Shaping a minibinder against a bacterial cyclase

The target was a bacterial cyclase, or possibly one domain of it: MTPPLRHGAGGSVVRLMMRHPVADYDAWRRADDALDSERRRMGALSHAVYQSLDDPQDITVEIGFATAHAARAFAGSPHLRERMAAAGVAGPPEIWLVTER

The starting minibinder had this sequence: MIKFGSEESLKNFIEIARDVYEALENGELNDIELAIKALEYFIETYEFFVKEGKASKENLKKFAEWIIKLAEEILEKIEEQ

Predicted structure:
């Protein structure tokens, strides 16, 4: 039995979840990977990409932060707009914040 | 098919806009050009929710109010430079 990473003295990681289609996954992923250092500079602790088993163009991205404030500050940055343009999608992603319970 | 324009997503954008405004006001965000780009993004997002026609009038007004506050704060920071 392995305890969760967040057990004990620290607060729970806040996860920014973003879901949107991508037209060209490889091109989008290269653009998304290129944002890694800027994400970390803005407080990202983790980054994961999930692809729907039923629709390969249906992408969900998870970015971990220490606080909800940091997650929202990242989501309000112009990098999210650049990400949506790279995905070929007009309009904002569906976004929501969660924490592990 | 991914659905865009949910009321829940709009509520999250309202809180994001508030947090960006507060970061600019308190000096955590001090890059004016970045703040202007964030403002542009929020305006585009507001237009999207208006065009989709699904958002409540109450929440659209709240979003617009924070967009206005952010724009006013950007102006104040420009005057301080």
């Amino acid at each position: 039995m392995t305890p969760p990473l967040r057990h004990g003295a620290g607060g729970s990681v806040v996860r920014l979840m973003m879901r949107h289609p991508v037209a060209d996954y490889d091109a989008w992923r290269r653009a998304d990977d290129a944002l890694d250092s800027e994400r970390r500079r803005m407080g990202a602790l983790s980054h994961a990409v999930y692809q729907s088993l039923d629709d390969p163009q249906d992408i969900t991205v998870e970015i971990g932060f220490a606080t909800a404030h940091a997650a929202r500050a990242f989501a309000g940055s112009p990098h999210l707009r650049e990400r949506m343009a790279a995905a070929g999608v007009a309009g904002p992603p569906e976004i929501w914040l969660v924490t592990e319970r | 098919m991914i659905k865009f324009g949910s009321e829940e997503s709009l509520k999250n954008f309202i809180e994001i806009a508030r947090d960006v405004y507060e970061a600019l006001e308190n000096g955590e965000l001090n890059d004016i050009e970045l703040a202007i780009k964030a403002l542009e993004y929020f305006i585009e997002t507001y237009e999207f929710f208006v065009k989709e026609g699904k958002a409540s009038k109450e929440n659209l007004k709240k979003f617009a109010e924070w967009i206005i506050k952010l724009a006013e704060e950007i102006l104040e920071k420009i005057e301080e430079q």

All structures and outcomes here were computed, and none was checked by experiment.

1. The first variant changed binder phenylalanine 4 to tryptophan, in the opening loop, and glutamate 44 to aspartate, in helix 2. Neither had known contacts, because the starting design, our first reference, could not be placed reliably on the target. Following these mutations, the target was predicted to be bound worse than by the reference. Placement stayed uncertain, leaving no contacts to explain why.

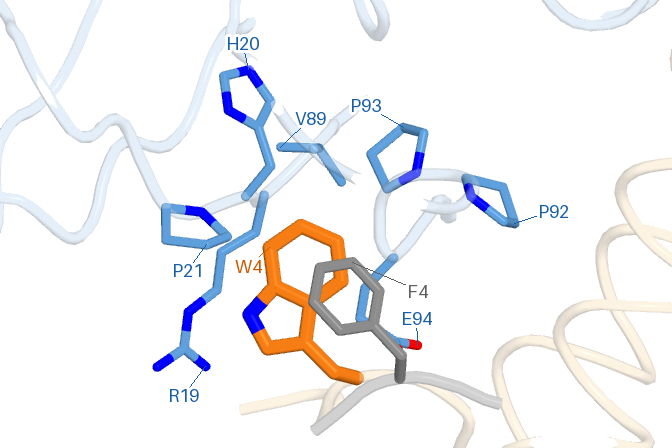
Phenylalanine 4 to tryptophan near target Pro21 and Pro93, with the old side chain gray, the new one orange and target residues blue. Dashes in these pictures mark polar contacts in a single prediction; a bond that most other predictions lack is treated as absent in the text.

2. Next, binder tyrosine 41, in helix 2 and without an established partner, went to arginine. Predicted affinity was compromised. A flexible positive charge had replaced an aromatic ring, but with no dependable pose the cause remained open.

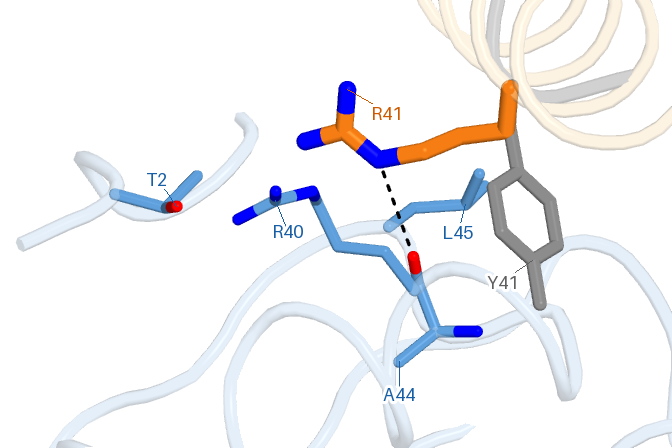
Tyrosine 41 to arginine near target Arg40 and Leu45, with the old binder overlaid on the new pose.

3. This variant took binder alanine 38 to isoleucine, in helix 2, and alanine 55 to serine, in a loop. Neither alanine had defined contacts. The computed strength of binding stayed about level. The added bulk and hydroxyl group did not settle the binder, and the starting design remained the reference.

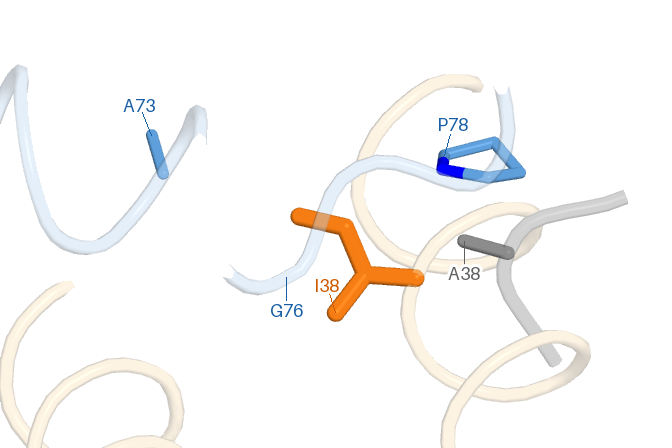
Alanine 38 to isoleucine near target Ala73, Gly76 and Pro78.

4. We then come to binder glycine 5 to serine, in the opening loop, with serine 9 to phenylalanine, in helix 1, both at sites with unknown partners. All told, the variant was predicted to bind more weakly. Its position was again unresolved, and neither mutation could be singled out.

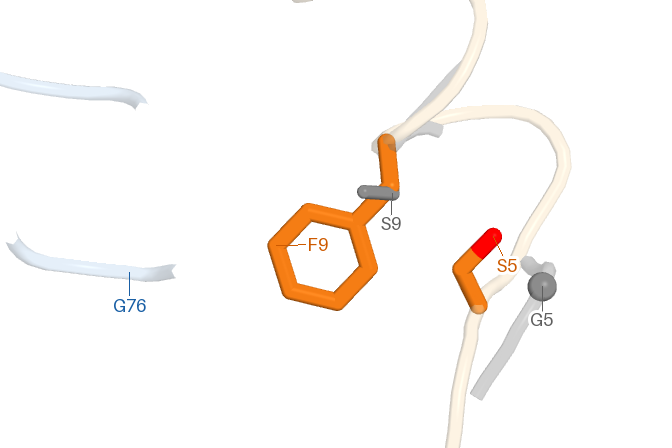
Serine 9 to phenylalanine and glycine 5 to serine, with target Gly76 and the old binder overlaid on the new pose.

5. Two of those unplaced binder residues changed again: phenylalanine 4 to tyrosine and serine 9 to asparagine. In the prediction, the target found this an essentially unchanged partner. Yet a pose emerged. Binder Tyr4 lay against target His20, Pro21 and Pro93, while Asn9 rested on target Glu94 and hydrogen-bonded to the backbone of Pro93 and Ile95. An amide suits exposed backbone, but these contacts brought no overall gain, and the reference stood.

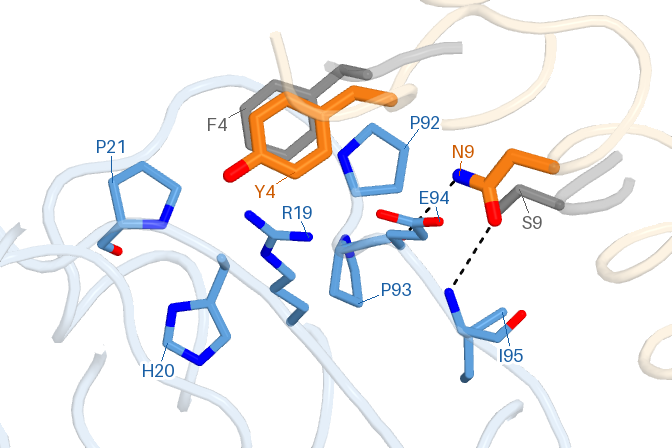
Phenylalanine 4 to tyrosine and serine 9 to asparagine beside target Pro21, Pro93, Glu94 and Ile95.

6. In binder helix 1, where the reference still had no assignable contacts, serine 9 went to tyrosine and aspartate 19 to isoleucine. With these in place, the binder was predicted to underperform the reference. No reliable pose appeared. Both variants with an aromatic ring at position 9 had now fallen behind, although each carried a second mutation.

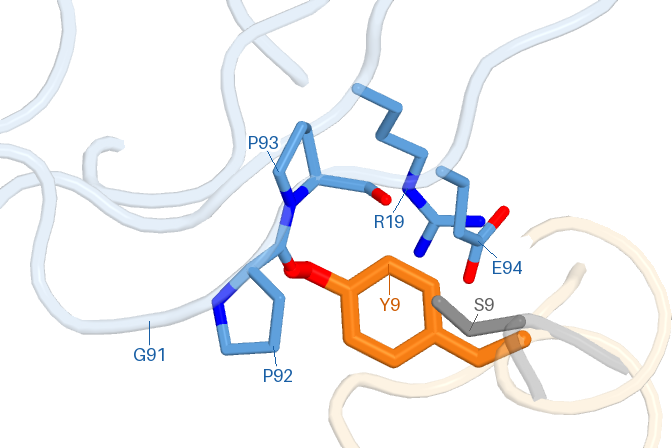
Serine 9 to tyrosine near target Pro92, Pro93 and Glu94, with the old binder overlaid on the new pose.

7. The next variant changed binder phenylalanine 4 to leucine and, in helix 1, valine 20 to alanine, again with no known contacts to begin from. Following these mutations, the target was predicted to be bound far better than by the reference. The binder now had a defined position, with Leu4 against target Pro21 and Ala20 making no lasting contact. Smaller side chains may have let the binder pack or seat itself more comfortably, though neither was tested alone. This became the reference.

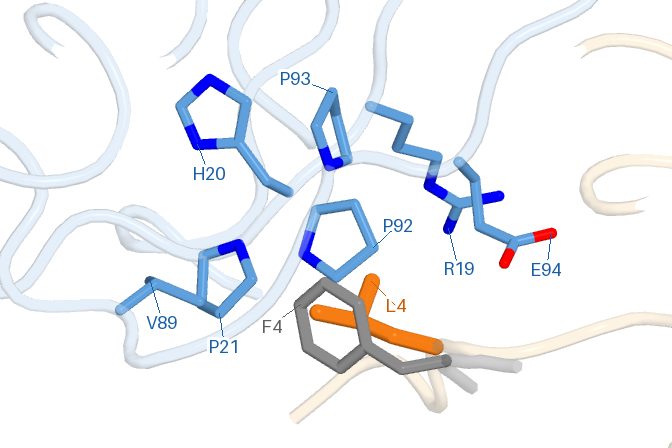
Phenylalanine 4 to leucine near target His20, Pro21 and Pro93.

8. Binder lysine 61, in helix 3, had no regular contact with the target and went to glutamate. Predicted affinity improved. Glu61 also stayed off the target, and binder Ile2 lost its packing on target Arg19, so the contacts did not explain the gain. The charge reversal might have acted on the binder's own fold or through longer-range electrostatics. It was carried forward.

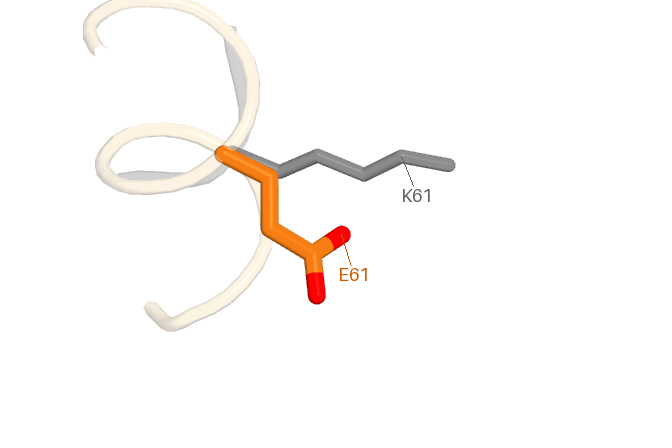
Lysine 61 to glutamate, with no target residue near enough to draw.

9. Binder aspartate 19, which now formed a salt bridge from helix 1 to target Arg72, went to tyrosine. The computed strength of binding shrank sharply. The ring lay against target His69, Arg72 and Ala73, but the binder shifted: its Ile16 left target Arg72, and its Tyr41 left Gly76. Even moving binder Arg18 away from the like charge of Arg72 did not compensate. The likely lesson was that this arginine needed a compact acidic partner, which a bulky neutral ring could not replace.

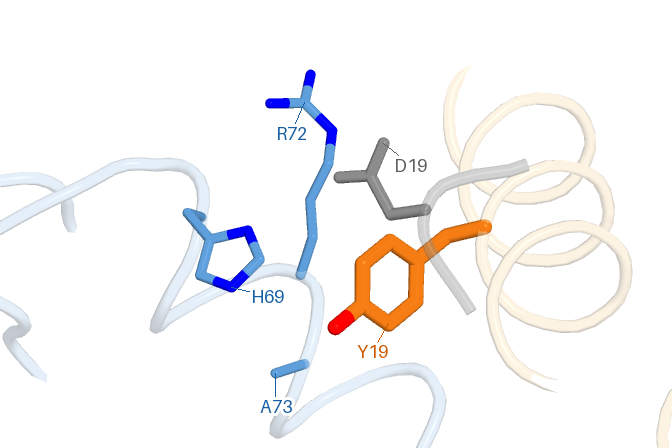
Aspartate 19 to tyrosine beside target His69, Arg72 and Ala73.

10. Here binder phenylalanine 13 went to tryptophan and glutamate 40 to glutamine. Phe13, in helix 1, had packed on target Pro92 and Ile95, and Glu40, in helix 2, had paired with target Arg81. All told, the variant was predicted to bind more strongly. Trp13 kept both contacts and reached target Gly76, while Gln40 gave up the salt bridge. Elsewhere, binder Lys37 paired with target Glu82, Asp19 met His69, and Ile2 returned to Arg19, although packing by binder Ile16 on Ala75, Glu28 on His69 and Phe42 on Gly76 was lost. The larger ring plausibly filled the space between the target's helix and strand better, but the credit belonged to the pair, and both entered the reference.

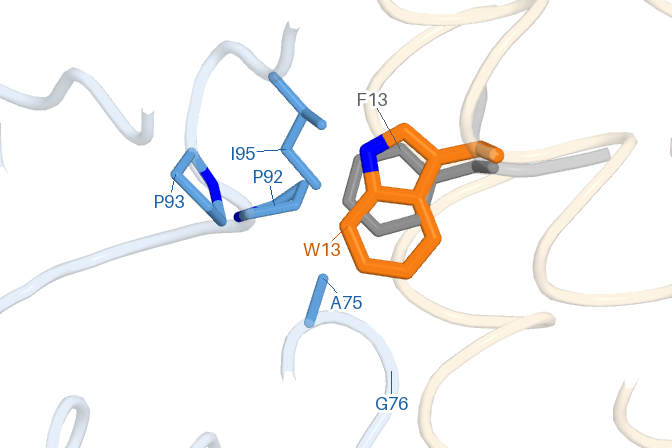
Phenylalanine 13 to tryptophan among target Gly76, Pro92 and Ile95.

11. Then came binder lysine 3 to arginine and asparagine 12 to methionine. Lys3, in the opening loop, only grazed target Glu94, while Asn12, in helix 1, packed on Ile95 and hydrogen-bonded to its backbone. The target was expected to find this much the same partner. Arg3 still just brushed Glu94, and Met12 spread across target Ile95, Trp96 and Leu97. Binder Ile16 regained target Ala75, while Trp13 lost Pro92. New hydrophobic packing may have roughly repaid the lost hydrogen bond, and the reference was kept.

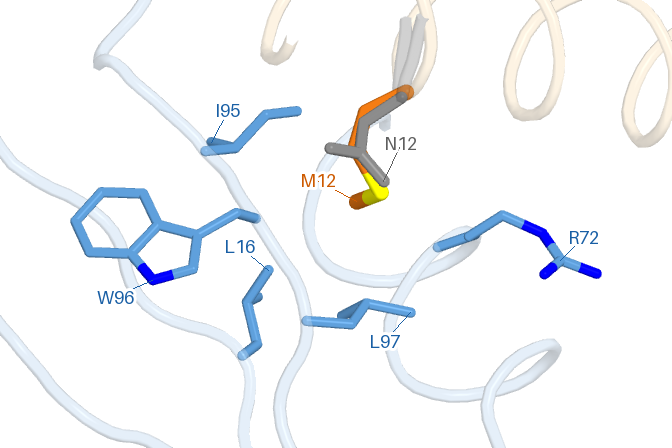
Asparagine 12 to methionine beside target Ile95, Trp96 and Leu97.

12. This variant took binder serine 9 to glutamine and glutamate 44 to leucine. Ser9 had rested on target Glu94 and hydrogen-bonded to the Ile95 backbone, and Glu44 had formed a salt bridge with target Arg81. With these mutations, the binder was predicted to underperform the reference badly. It could no longer be placed with confidence. Glutamine may have been too long for the close approach to the strand, and leucine could not pair with arginine; either or both could have been responsible.

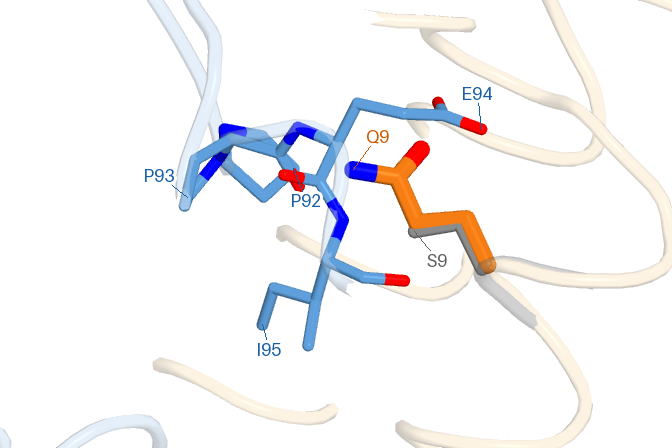
Serine 9 to glutamine near target Glu94 and Ile95, with the variant overlaid on the earlier pose.

13. Binder isoleucine 2, packed against target Arg19, went to methionine, and arginine 18, in helix 1 near the like-charged target Arg72, went to asparagine. Following these mutations, the target was predicted to be bound about as well as by the reference. Met2 touched target Arg19, His20, Pro21 and Asp58, and Asn18 made no persistent contact. Wider packing and the removal of a possible repulsion brought no net benefit, perhaps because both sites were peripheral. Neither was kept.

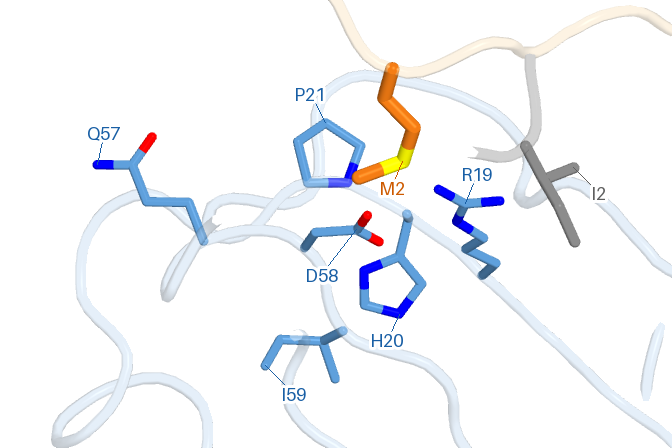
Isoleucine 2 to methionine near target Arg19, Pro21 and Asp58, with the old binder overlaid on the new pose.

14. In binder helix 2, tyrosine 41 went to glutamine and phenylalanine 42 to histidine. Tyr41 had covered target Gly76, Ser77 and Arg81, whereas Phe42 only skimmed Gly76. Predicted affinity was severely compromised, and the defined pose disappeared. Glycine leaves a flat surface that suits a broad ring, so losing Tyr41 was a plausible cause, though the more polar His42 might also have disturbed the binder's own packing.

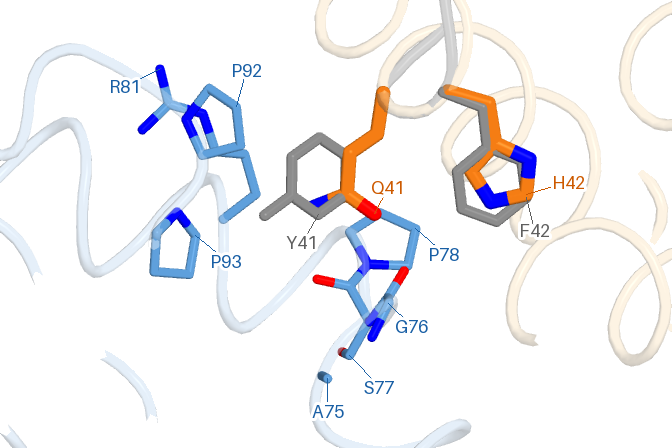
Tyrosine 41 to glutamine and phenylalanine 42 to histidine near target Gly76, Ser77 and Arg81, with the variant overlaid on the earlier pose.

15. Binder glutamate 28, a loop residue hydrogen-bonded to target His69, went to alanine, and alanine 38, which sat against target Pro78, went to valine. The computed strength of binding fell steeply. Ala28 lost the hydrogen bond, while Val38 still touched Pro78. Binder Phe42 and Phe48 picked up target Gly76 and Gly91, respectively, but Lys37 lost its salt bridge to Glu82. The missing polar links probably mattered. Valine may also have nudged helix 2, although the earlier variant with isoleucine here had shown no penalty in a binder without a settled pose.

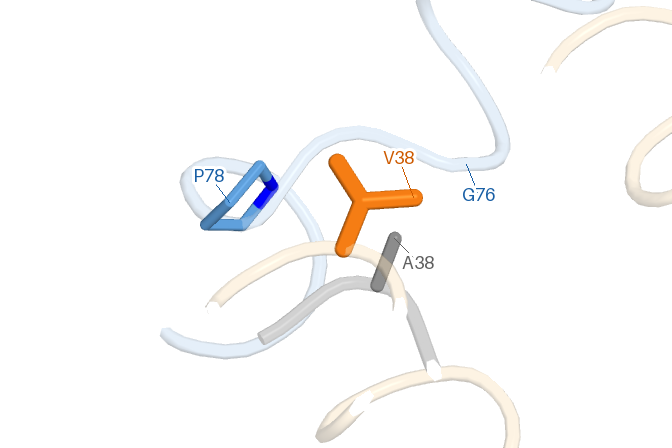
Alanine 38 to valine beside target Gly76 and Pro78.

16. Binder methionine 1, which made no consistent target contact, went to isoleucine. All told, the variant was predicted to bind more weakly. Ile1 stayed free too, but the opening loop rearranged. Binder Gly5 and Ser6 lost their backbone hydrogen bonds to target Glu94, and Ile2 left Arg19. Instead, binder Leu4 and Glu8 packed on target Trp96, and the Gly5 backbone hydrogen-bonded to it. The original alignment along the strand was apparently preferable.

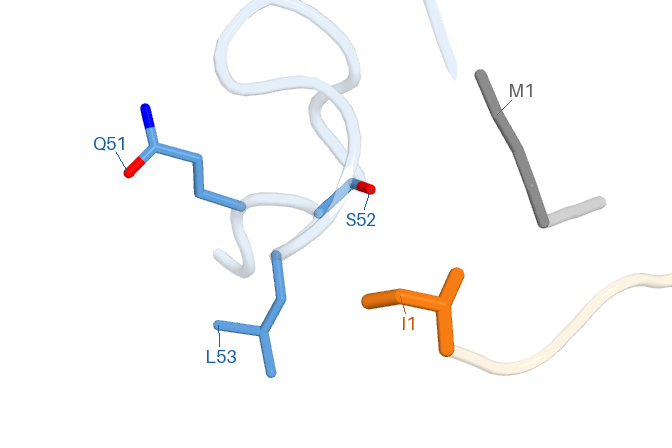
Methionine 1 to isoleucine near target Gln51, Ser52 and Leu53, with the old binder overlaid on the new pose.

17. Binder tryptophan 13 went to leucine and lysine 37 to serine. Trp13 had spanned target Gly76, Pro92 and Ile95, while Lys37, in helix 2, lay on target Pro78 and paired with Glu82. The target was predicted to find this a much looser partner. Leu13 scarcely reached Pro92 and Ile95, and Ser37 kept Pro78 but lost the salt bridge. Binder Asp19 slipped off target His69, and Tyr41 off Gly76 and Ser77. New packing by binder Ile16 on target Ala75 and Ile95, and by Phe48 on Gly91, did not make up for this. Both replacements were probably too short, though their separate costs were unknown.

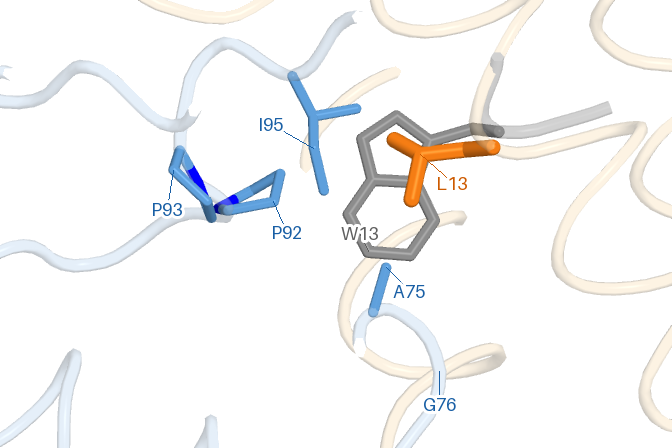
Tryptophan 13 to leucine among target Gly76, Pro92 and Ile95.

The best design was therefore variant 10, which carried phenylalanine 4 to leucine, phenylalanine 13 to tryptophan, valine 20 to alanine, glutamate 40 to glutamine and lysine 61 to glutamate. It had a confidently modelled interface and was predicted to bind far better than the starting design.

Its sequence was: MIKLGSEESLKNWIEIARDAYEALENGELNDIELAIKALQYFIETYEFFVKEGKASKENLEKFAEWIIKLAEEILEKIEEQ

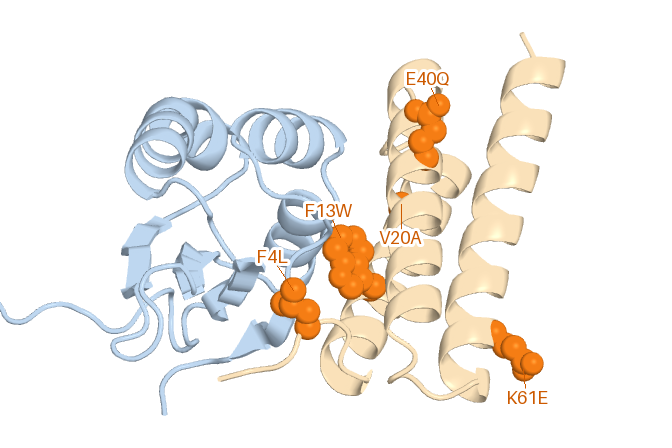
The whole final complex, with the target pale blue, the binder pale orange and the side chains that differ from the start as orange spheres.

So what did this target want? The predictions favored large aromatic side chains at the center, with binder Trp13 across target Gly76, Pro92 and Ile95, and Tyr41 over Gly76, Ser77 and Arg81. Around them, binder Leu34, Lys37 and the small Ala38 met target Pro78, while Thr45 and Phe48 covered Pro92. Along the target's strand, they favored a close polar fit, with binder Gly5 and Ser6 hydrogen-bonded to Glu94, and Ser9 and Asn12 to the Ile95 backbone, although methionine was tolerated at position 12. On the target's helices, they favored complementary partners: binder Asp19 for Arg72, Glu44 for Arg81, Lys37 for Glu82 and Glu28 for His69. The favored design also had leucine at 4, alanine at 20 and glutamate at 61, none of them a steady contact in the final model.

The predictions argued against shrinking the central rings, putting long or bulky residues at position 9, removing those polar partners or shifting the opening loop along the strand. Much of that evidence came from paired mutations, and the clearest single warning was the exchange of binder Asp19 for tyrosine, where broader packing did not make up for a lost salt bridge.